# Designing a minibinder against ribosomal protein bS16

The target was the bacterial small ribosomal subunit protein bS16.

Target sequence: MPVRIRLQRAGRRNRPFYRVVVADSRSPRDGKYIEKIGYYDPIPDPAVIVIDEEKALKWLLIGAEPTDTVRSLLRKVGVWAKFAAIRDAREAERKRRKRQKKLAKAQAQQGGTVEAEQTAQPASDQTVQNTVQENQ

Starting binder: GLSEKEKKEILAVLDKKYDSLYAQGLEVVVDMQRYGASKKKWKKADSLYDQYDEVMAQAEEVRRQ

A model of the two together, with the target as the first chain:
Amino acid sequence: MPVRIRLQRAGRRNRPFYRVVVADSRSPRDGKYIEKIGYYDPIPDPAVIVIDEEKALKWLLIGAEPTDTVRSLLRKVGVWAKFAAIRDAREAERKRRKRQKKLAKAQAQQGGTVEAEQTAQPASDQTVQNTVQENQ
Amino acid sequence: GLSEKEKKEILAVLDKKYDSLYAQGLEVVVDMQRYGASKKKWKKADSLYDQYDEVMAQAEEVRRQ
């Protein structure tokens, strides 16, 4: 995925702090970014880590890839655990639907087990979840 | 262009300005970490750190003179 979540260095040479930003992976590290989602200041003790959970989850779920350092920050503030739970639940549901579709295809090929397919109006809500309609 | 004395005087003023902005920004983000964030607090932090960046850019321009 060409979108990353990374640290953008700011501050003086002797007193760095960082923005946590979402950026195109091709952008220079300290160049343009799409959205700022937090701040990281390593100088205080304890370090200051503030991440907007809602924005972070949004970008993670779209597929933005954090750097190793940012992933560590996300773990420390609890956002990574929430993301992983959502991701895993979506993956399990996707696998279930794929298996169901494969079974329905096999039944149709077996002789047009006719009555089984009359079902089908899952209706108005067939947005993107059908994008992985792989019959291969 | 600017003399070395003029550069030093201007940079000293800018030094104080960005130290103040950094301290104010840090106070806001520490408060968010300790007591919770809000849209108002995020906007305040963003504004202070944006002003800090502007002052840093001004200082860099002065050094280039």

All structures and effects on binding described here were inferred by computation, and none was observed in an experiment.

## The Arg12 loop and the Val48 strand

The first candidate, Y18F/Q33I/D53N, ranked far worse than the starting design. In the binder's first helix, Tyr18 had lain against target Arg12 and hydrogen-bonded to it, while Gln33 had rested on target Val48. In the second helix, Asp53 had formed a salt bridge with target Arg19. The substitutions removed a hydroxyl, an amide and a charge together, and the candidate could not be placed reliably, so none could be singled out.

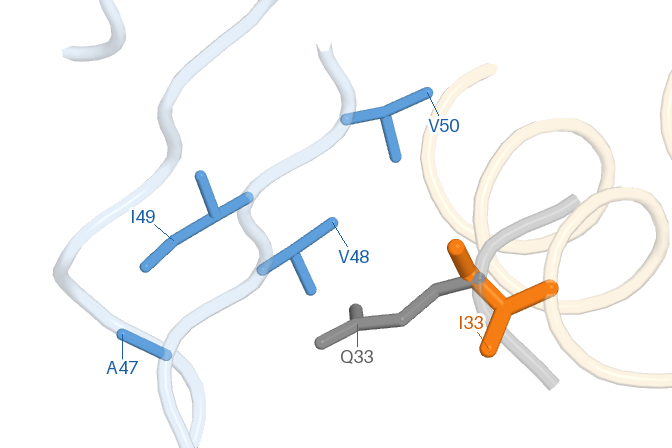
Q33I, with the variant laid onto the earlier pose near target Ala47, Val48, Ile49 and Val50; the old side chain is gray, the new one orange and the target's residues blue. In every panel, a dashed line is a polar contact in that particular model; the text follows the consensus of the predictions, so the two can differ.

D15K was predicted to destabilize the complex severely. Asp15, in the binder's first helix, had paired with target Arg12, and with lysine there no dependable binding mode emerged. Exchanging an attraction for a possible repulsion may have been more than this particular design could absorb.

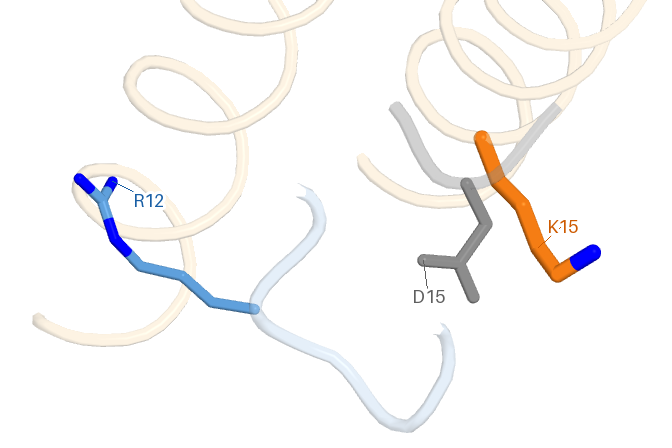
D15K beside target Arg12.

Q33E also ranked far below the incumbent, still the starting design. Glutamate is close in shape to glutamine, but it would bring a negative charge to where binder Gln33 met the nonpolar target Val48. The cost of shielding that charge from water was a plausible cause, though the pose was too uncertain to confirm it.

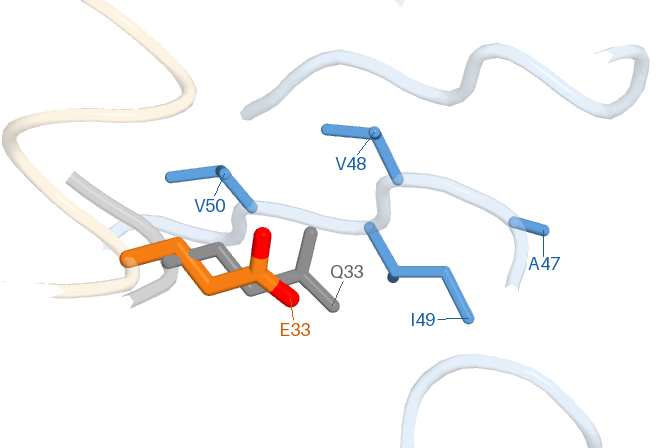
Q33E with target Ala47, Val48, Ile49 and Val50.

Y18E/Q33H/W42E was expected to hurt, and the binder docked differently. Its Glu18 left target Arg12 for a salt bridge and a backbone hydrogen bond with Arg9, but came near the like-charged Asp30. Its His33 met target Ile43 instead of Val48. Trp42, in the binder's second helix, had covered target Gly38, Tyr39, Val50, Ile51 and Asp52, whereas glutamate found no lasting partner. Losing that broad ring may have helped unseat the binder, although the other substitutions could have contributed.

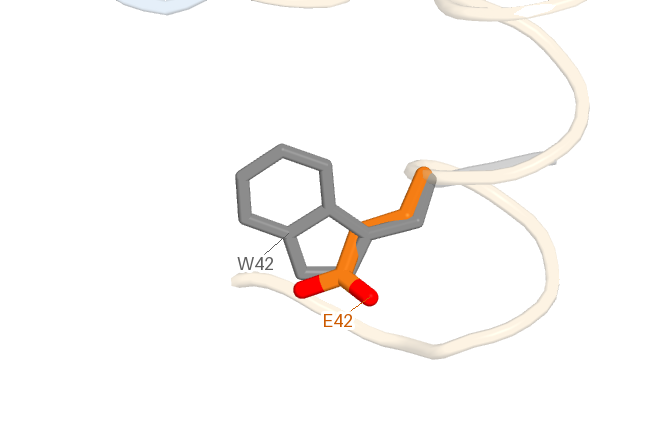
W42E, with the old binder laid onto the new pose and no target residue close enough to be drawn.

## The acids facing Arg19 and Arg12

D53I ranked worse than the incumbent. Isoleucine could not replace the salt bridge between binder Asp53 and target Arg19, and the model gave no trustworthy pose. As in the candidate carrying Asn53, the negative charge was gone, which suggested that this spot favored an acid.

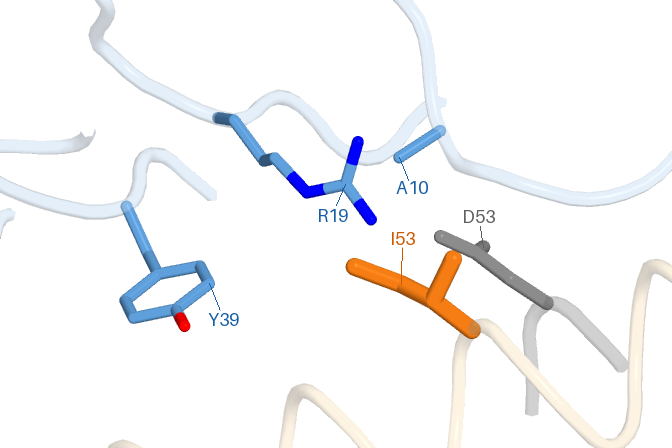
D53I with target Ala10, Arg19 and Tyr39.

D19R was predicted to destabilize the complex. Asp19, in the binder's first helix, had formed a salt bridge with target Arg12, while the new arginine made no persistent contact with the target. The lost charge pair was the simplest explanation.

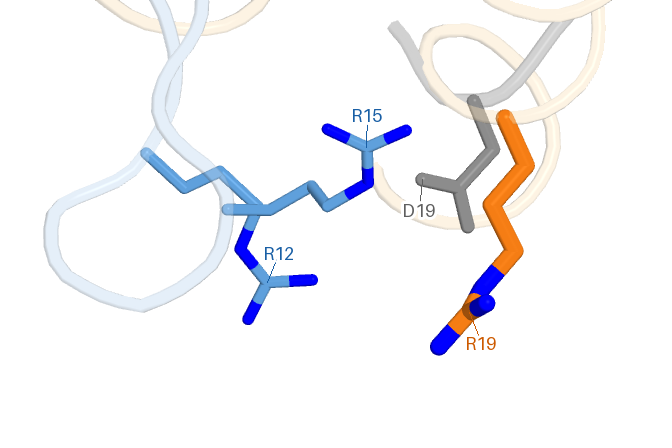
D19R near target Arg12 and Arg15.

Y18R/Y52M/M56L was expected to hurt badly. All three binder positions had engaged the same target loop: Tyr18 and Met56 lay against Arg12, and Tyr52 hydrogen-bonded to its backbone while touching Gly11 and Phe17. The candidate gave up both aromatic rings and added a positive charge near an arginine. With no reliable pose, their separate effects stayed unknown.

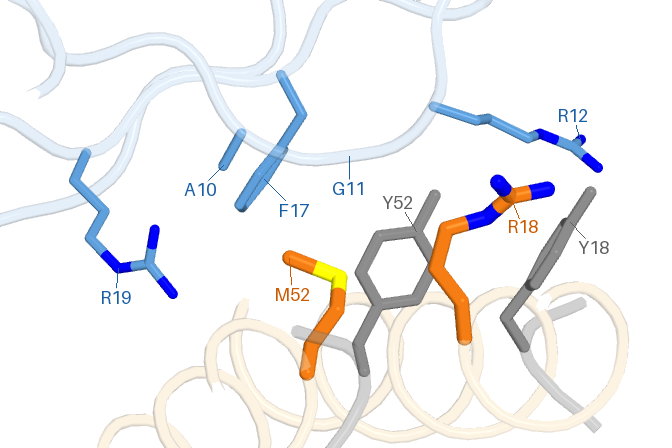
Y52M and Y18R with target Ala10, Gly11, Arg12, Phe17 and Arg19.

## The Tyr39 face and its edges

V29L ranked better and became the incumbent. Valine, in the binder's first helix, had reached only target Val48, but the longer leucine also met Tyr39 and Val50. Fuller coverage of this hydrophobic patch probably accounted for the gain, which came even though binder Tyr52 lost touch with target Phe17.

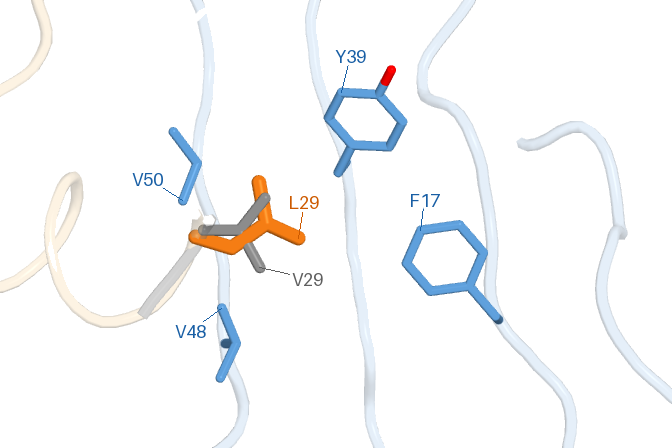
V29L with target Phe17, Tyr39, Val48 and Val50.

On this Leu29 background, D46M was predicted to destabilize the complex. Asp46, in the binder's second helix, had made a salt bridge with target Lys36 and a hydrogen bond with Tyr39. Methionine simply leaned against Tyr39. Binder Asp50 picked up a salt bridge to Lys36, but this apparently did not make up for the polar bonds of Asp46.

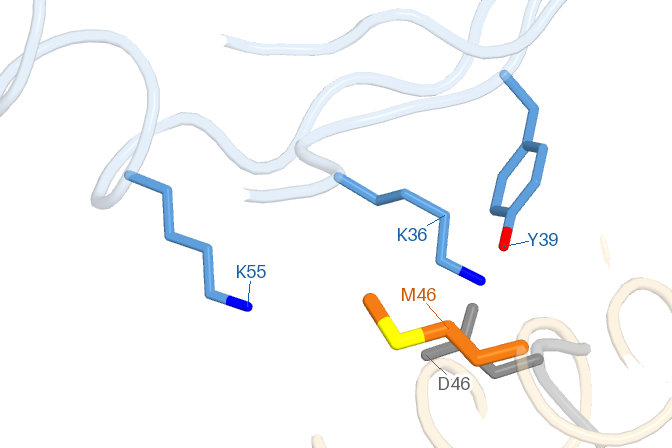
D46M with target Lys36, Tyr39 and Lys55.

Y22E/L26I/M56V ranked worse, and the binder shifted. Its Tyr22 had hydrogen-bonded to target Arg15 and Asp41 and lain against Arg15 and Phe17, whereas Glu22 touched Leu7. Its Leu26 had met target Asp41, Pro44 and Val48, while Ile26 met the target's Tyr18 and Tyr40. Position 56 moved from target Gly11 to a faint contact with Arg9 and Asp30, and binder Asp15 lost its salt bridge to Arg12. Which substitution drove the rearrangement could not be determined.

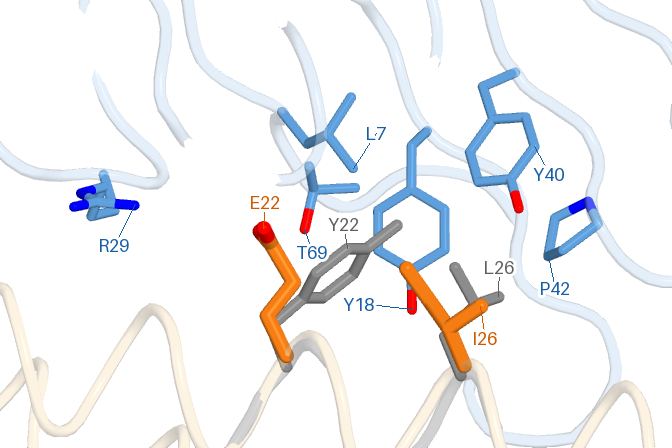
L26I and Y22E, with the old binder laid onto the new pose, near target Leu7, Tyr18, Arg29, Tyr40, Pro42 and Thr69.

With L29A, the complex was predicted to be much less stable. Alanine only grazed target Val48 and Val50 and no longer reached Tyr39, and binder Leu26 lost contact with target Asp41. Binder Asp19 gained a salt bridge to target Arg15 and binder Tyr52 returned to Phe17, without rescuing the candidate. Leucine had now outranked both valine and alanine, consistent with a patch that needed a side chain long enough to fill it.

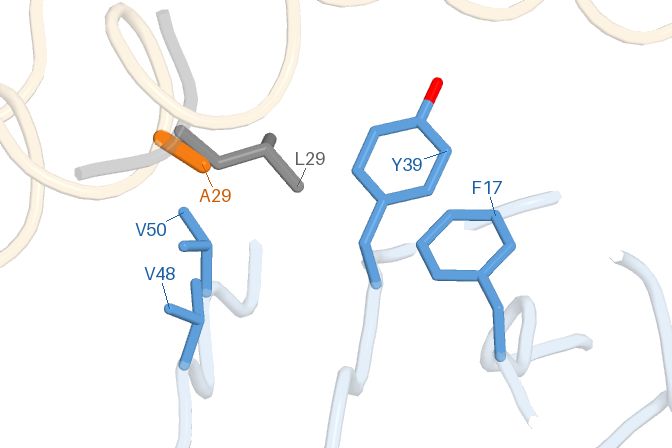
L29A with target Phe17, Tyr39, Val48 and Val50.

## The surfaces around Arg12 and Phe17

D15K/K16A/Q65N was expected to help, and it replaced the incumbent, keeping Leu29. The contacts did not explain the gain well. Binder Lys15 traded the salt bridge with target Arg12 for an approach between like charges, and positions 16 and 65 had no stable target contact before or after, although binder Tyr52 regained target Phe17.

D15K alone had ranked far worse in the starting design, so its effect seemed to depend on context. Removing the neighboring Lys16 may have offset the added charge, or Leu29 may have steadied the interface, but no candidate separated these possibilities.

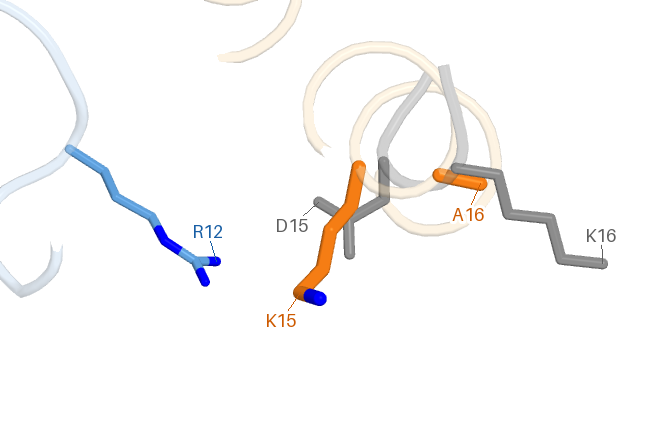
D15K and K16A near target Arg12.

L26M ranked below the new incumbent. Methionine, in the binder's first helix, kept target Asp41 and Val48 but exchanged Pro44 for Phe17. Other binder residues lost their packing as well: Tyr22 against target Arg15, Gln33 against Val48 and Tyr52 against Phe17. The longer, more flexible side chain seemed to disturb a fit that leucine had supported.

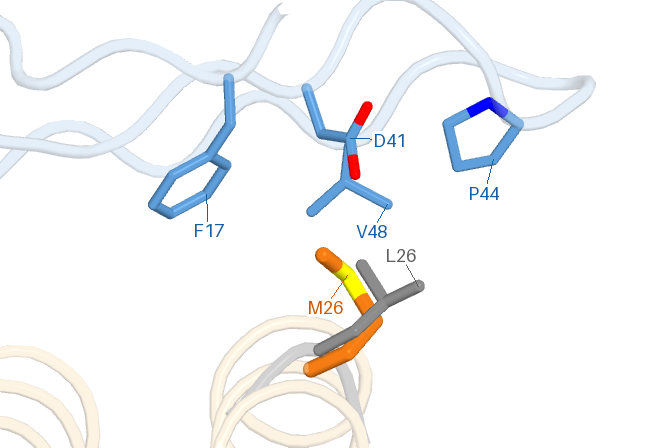
L26M with target Phe17, Asp41, Pro44 and Val48.

Y49Q was predicted to destabilize the complex greatly. Tyr49, in the binder's second helix, had lain against target Phe17 and Tyr39 and made a backbone hydrogen bond to Arg19. Glutamine still touched both rings, but the hydrogen bond disappeared. Binder Leu29 also swapped target Val48 for Phe17, and binder Tyr52 lost Phe17. A slim polar side chain was probably a poor stand-in for a ring among these aromatic residues.

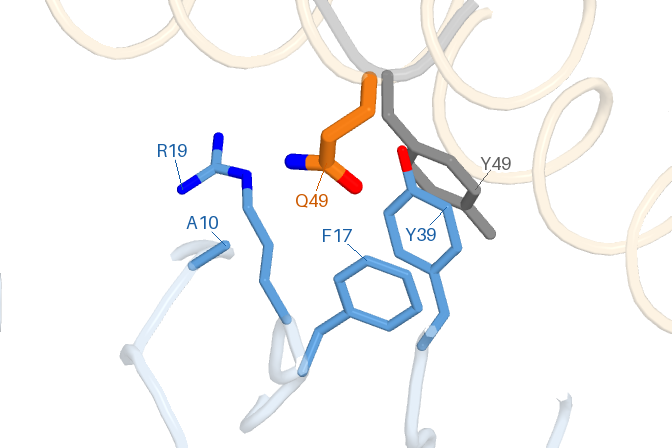
Y49Q with target Ala10, Phe17, Arg19 and Tyr39.

W42N/Y49F/M56E ranked far worse and yielded no credible docking. Binder Trp42 had spanned the target surface around Gly38, Tyr39 and Val50, which a small amide could hardly cover. Position 49 kept its ring but lost its hydroxyl, and glutamate replaced a methionine that had only brushed target Gly11 and Arg12. The tryptophan was the likeliest loss to matter, but it was not tested alone.

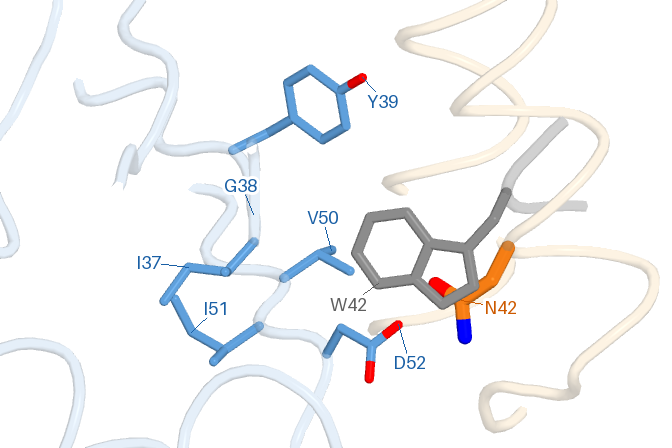
W42N with target Ile37, Gly38, Tyr39, Val50, Ile51 and Asp52.

Y52I was predicted to stabilize the complex and was carried forward. Tyrosine, in the binder's second helix, had touched target Gly11 and Phe17, and isoleucine kept only Phe17. Binder Tyr18 now settled against Gly11 and hydrogen-bonded to the backbone of target Arg12. Binder Lys15 lay along Arg12 without the earlier close approach of charges, though binder Tyr22 lost Phe17. The smaller side chain may have made room for Tyr18 to engage the loop.

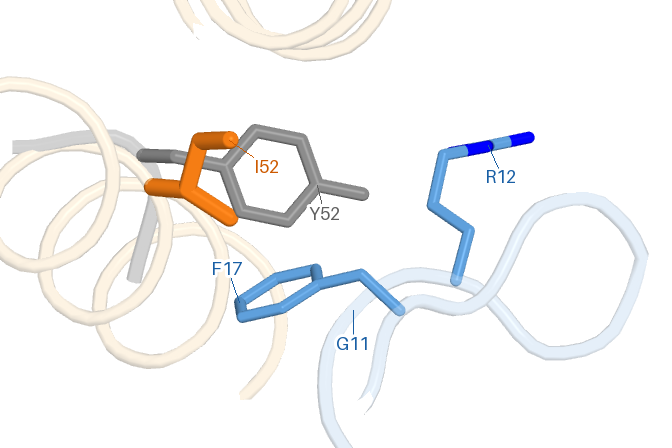
Y52I with target Gly11, Arg12 and Phe17.

W42D/Y49F/M56F was expected to hurt severely, and its placement was uncertain. A short acid replaced binder Trp42 on a largely nonpolar surface that also included target Asp52. Binder Tyr49, beside target Phe17 and Tyr39, again lost its hydroxyl, and a rigid ring replaced binder Met56 against target Gly11 and Arg12. Every candidate lacking Trp42 had ranked worse than its incumbent, but each had carried other substitutions too.

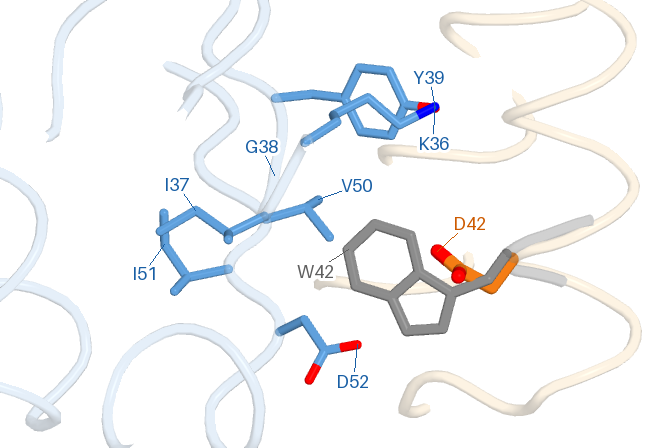
W42D with target Lys36, Ile37, Gly38, Tyr39, Val50, Ile51 and Asp52.

## The whole interface

The best design carried D15K/K16A/V29L/Y52I/Q65N. It ranked far better than the starting design, and its interface was predicted with confidence.

Final binder: GLSEKEKKEILAVLKAKYDSLYAQGLEVLVDMQRYGASKKKWKKADSLYDQIDEVMAQAEEVRRN

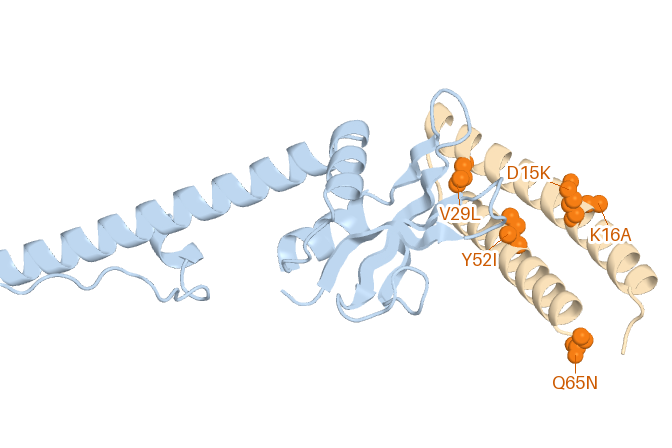
The whole final complex, with the target pale blue, the binder pale orange and the side chains that differ from the start as orange spheres.

## What the target wants from a binder

The predictions favored good coverage of the target's hydrophobic surface at Tyr39, Val48 and Val50. Binder Leu29 served better than shorter side chains, flanked by Met32 on Val50 and Trp42 across the Gly38 and Tyr39 region. Leucine was preferred to methionine at binder position 26, beside target Pro44. At position 33, neutral glutamine was preferred to glutamate, and in the final model it also hydrogen-bonded to the backbone of target Ile49.

Around target Phe17, the predictions favored tyrosine over glutamine at binder position 49 and isoleucine over tyrosine at 52. Binder Tyr18 and Tyr22 combined packing with hydrogen bonds, reaching the target's Arg12 loop and Asp41 respectively. Acids suited binder positions 46 and 53, opposite target Lys36 and Arg19, and Asp50 also paired with Arg19. Charge near target Arg12 was less clear-cut: arginine at binder position 19 was disfavored, while lysine at 15 was accepted only alongside other substitutions.

The predictions argued against shrinking Leu29, putting a negative charge beside target Val48, or replacing Asp46 or Asp53 with a hydrophobic side chain. They also disfavored small polar replacements for Tyr49 and, on less direct evidence, for Trp42.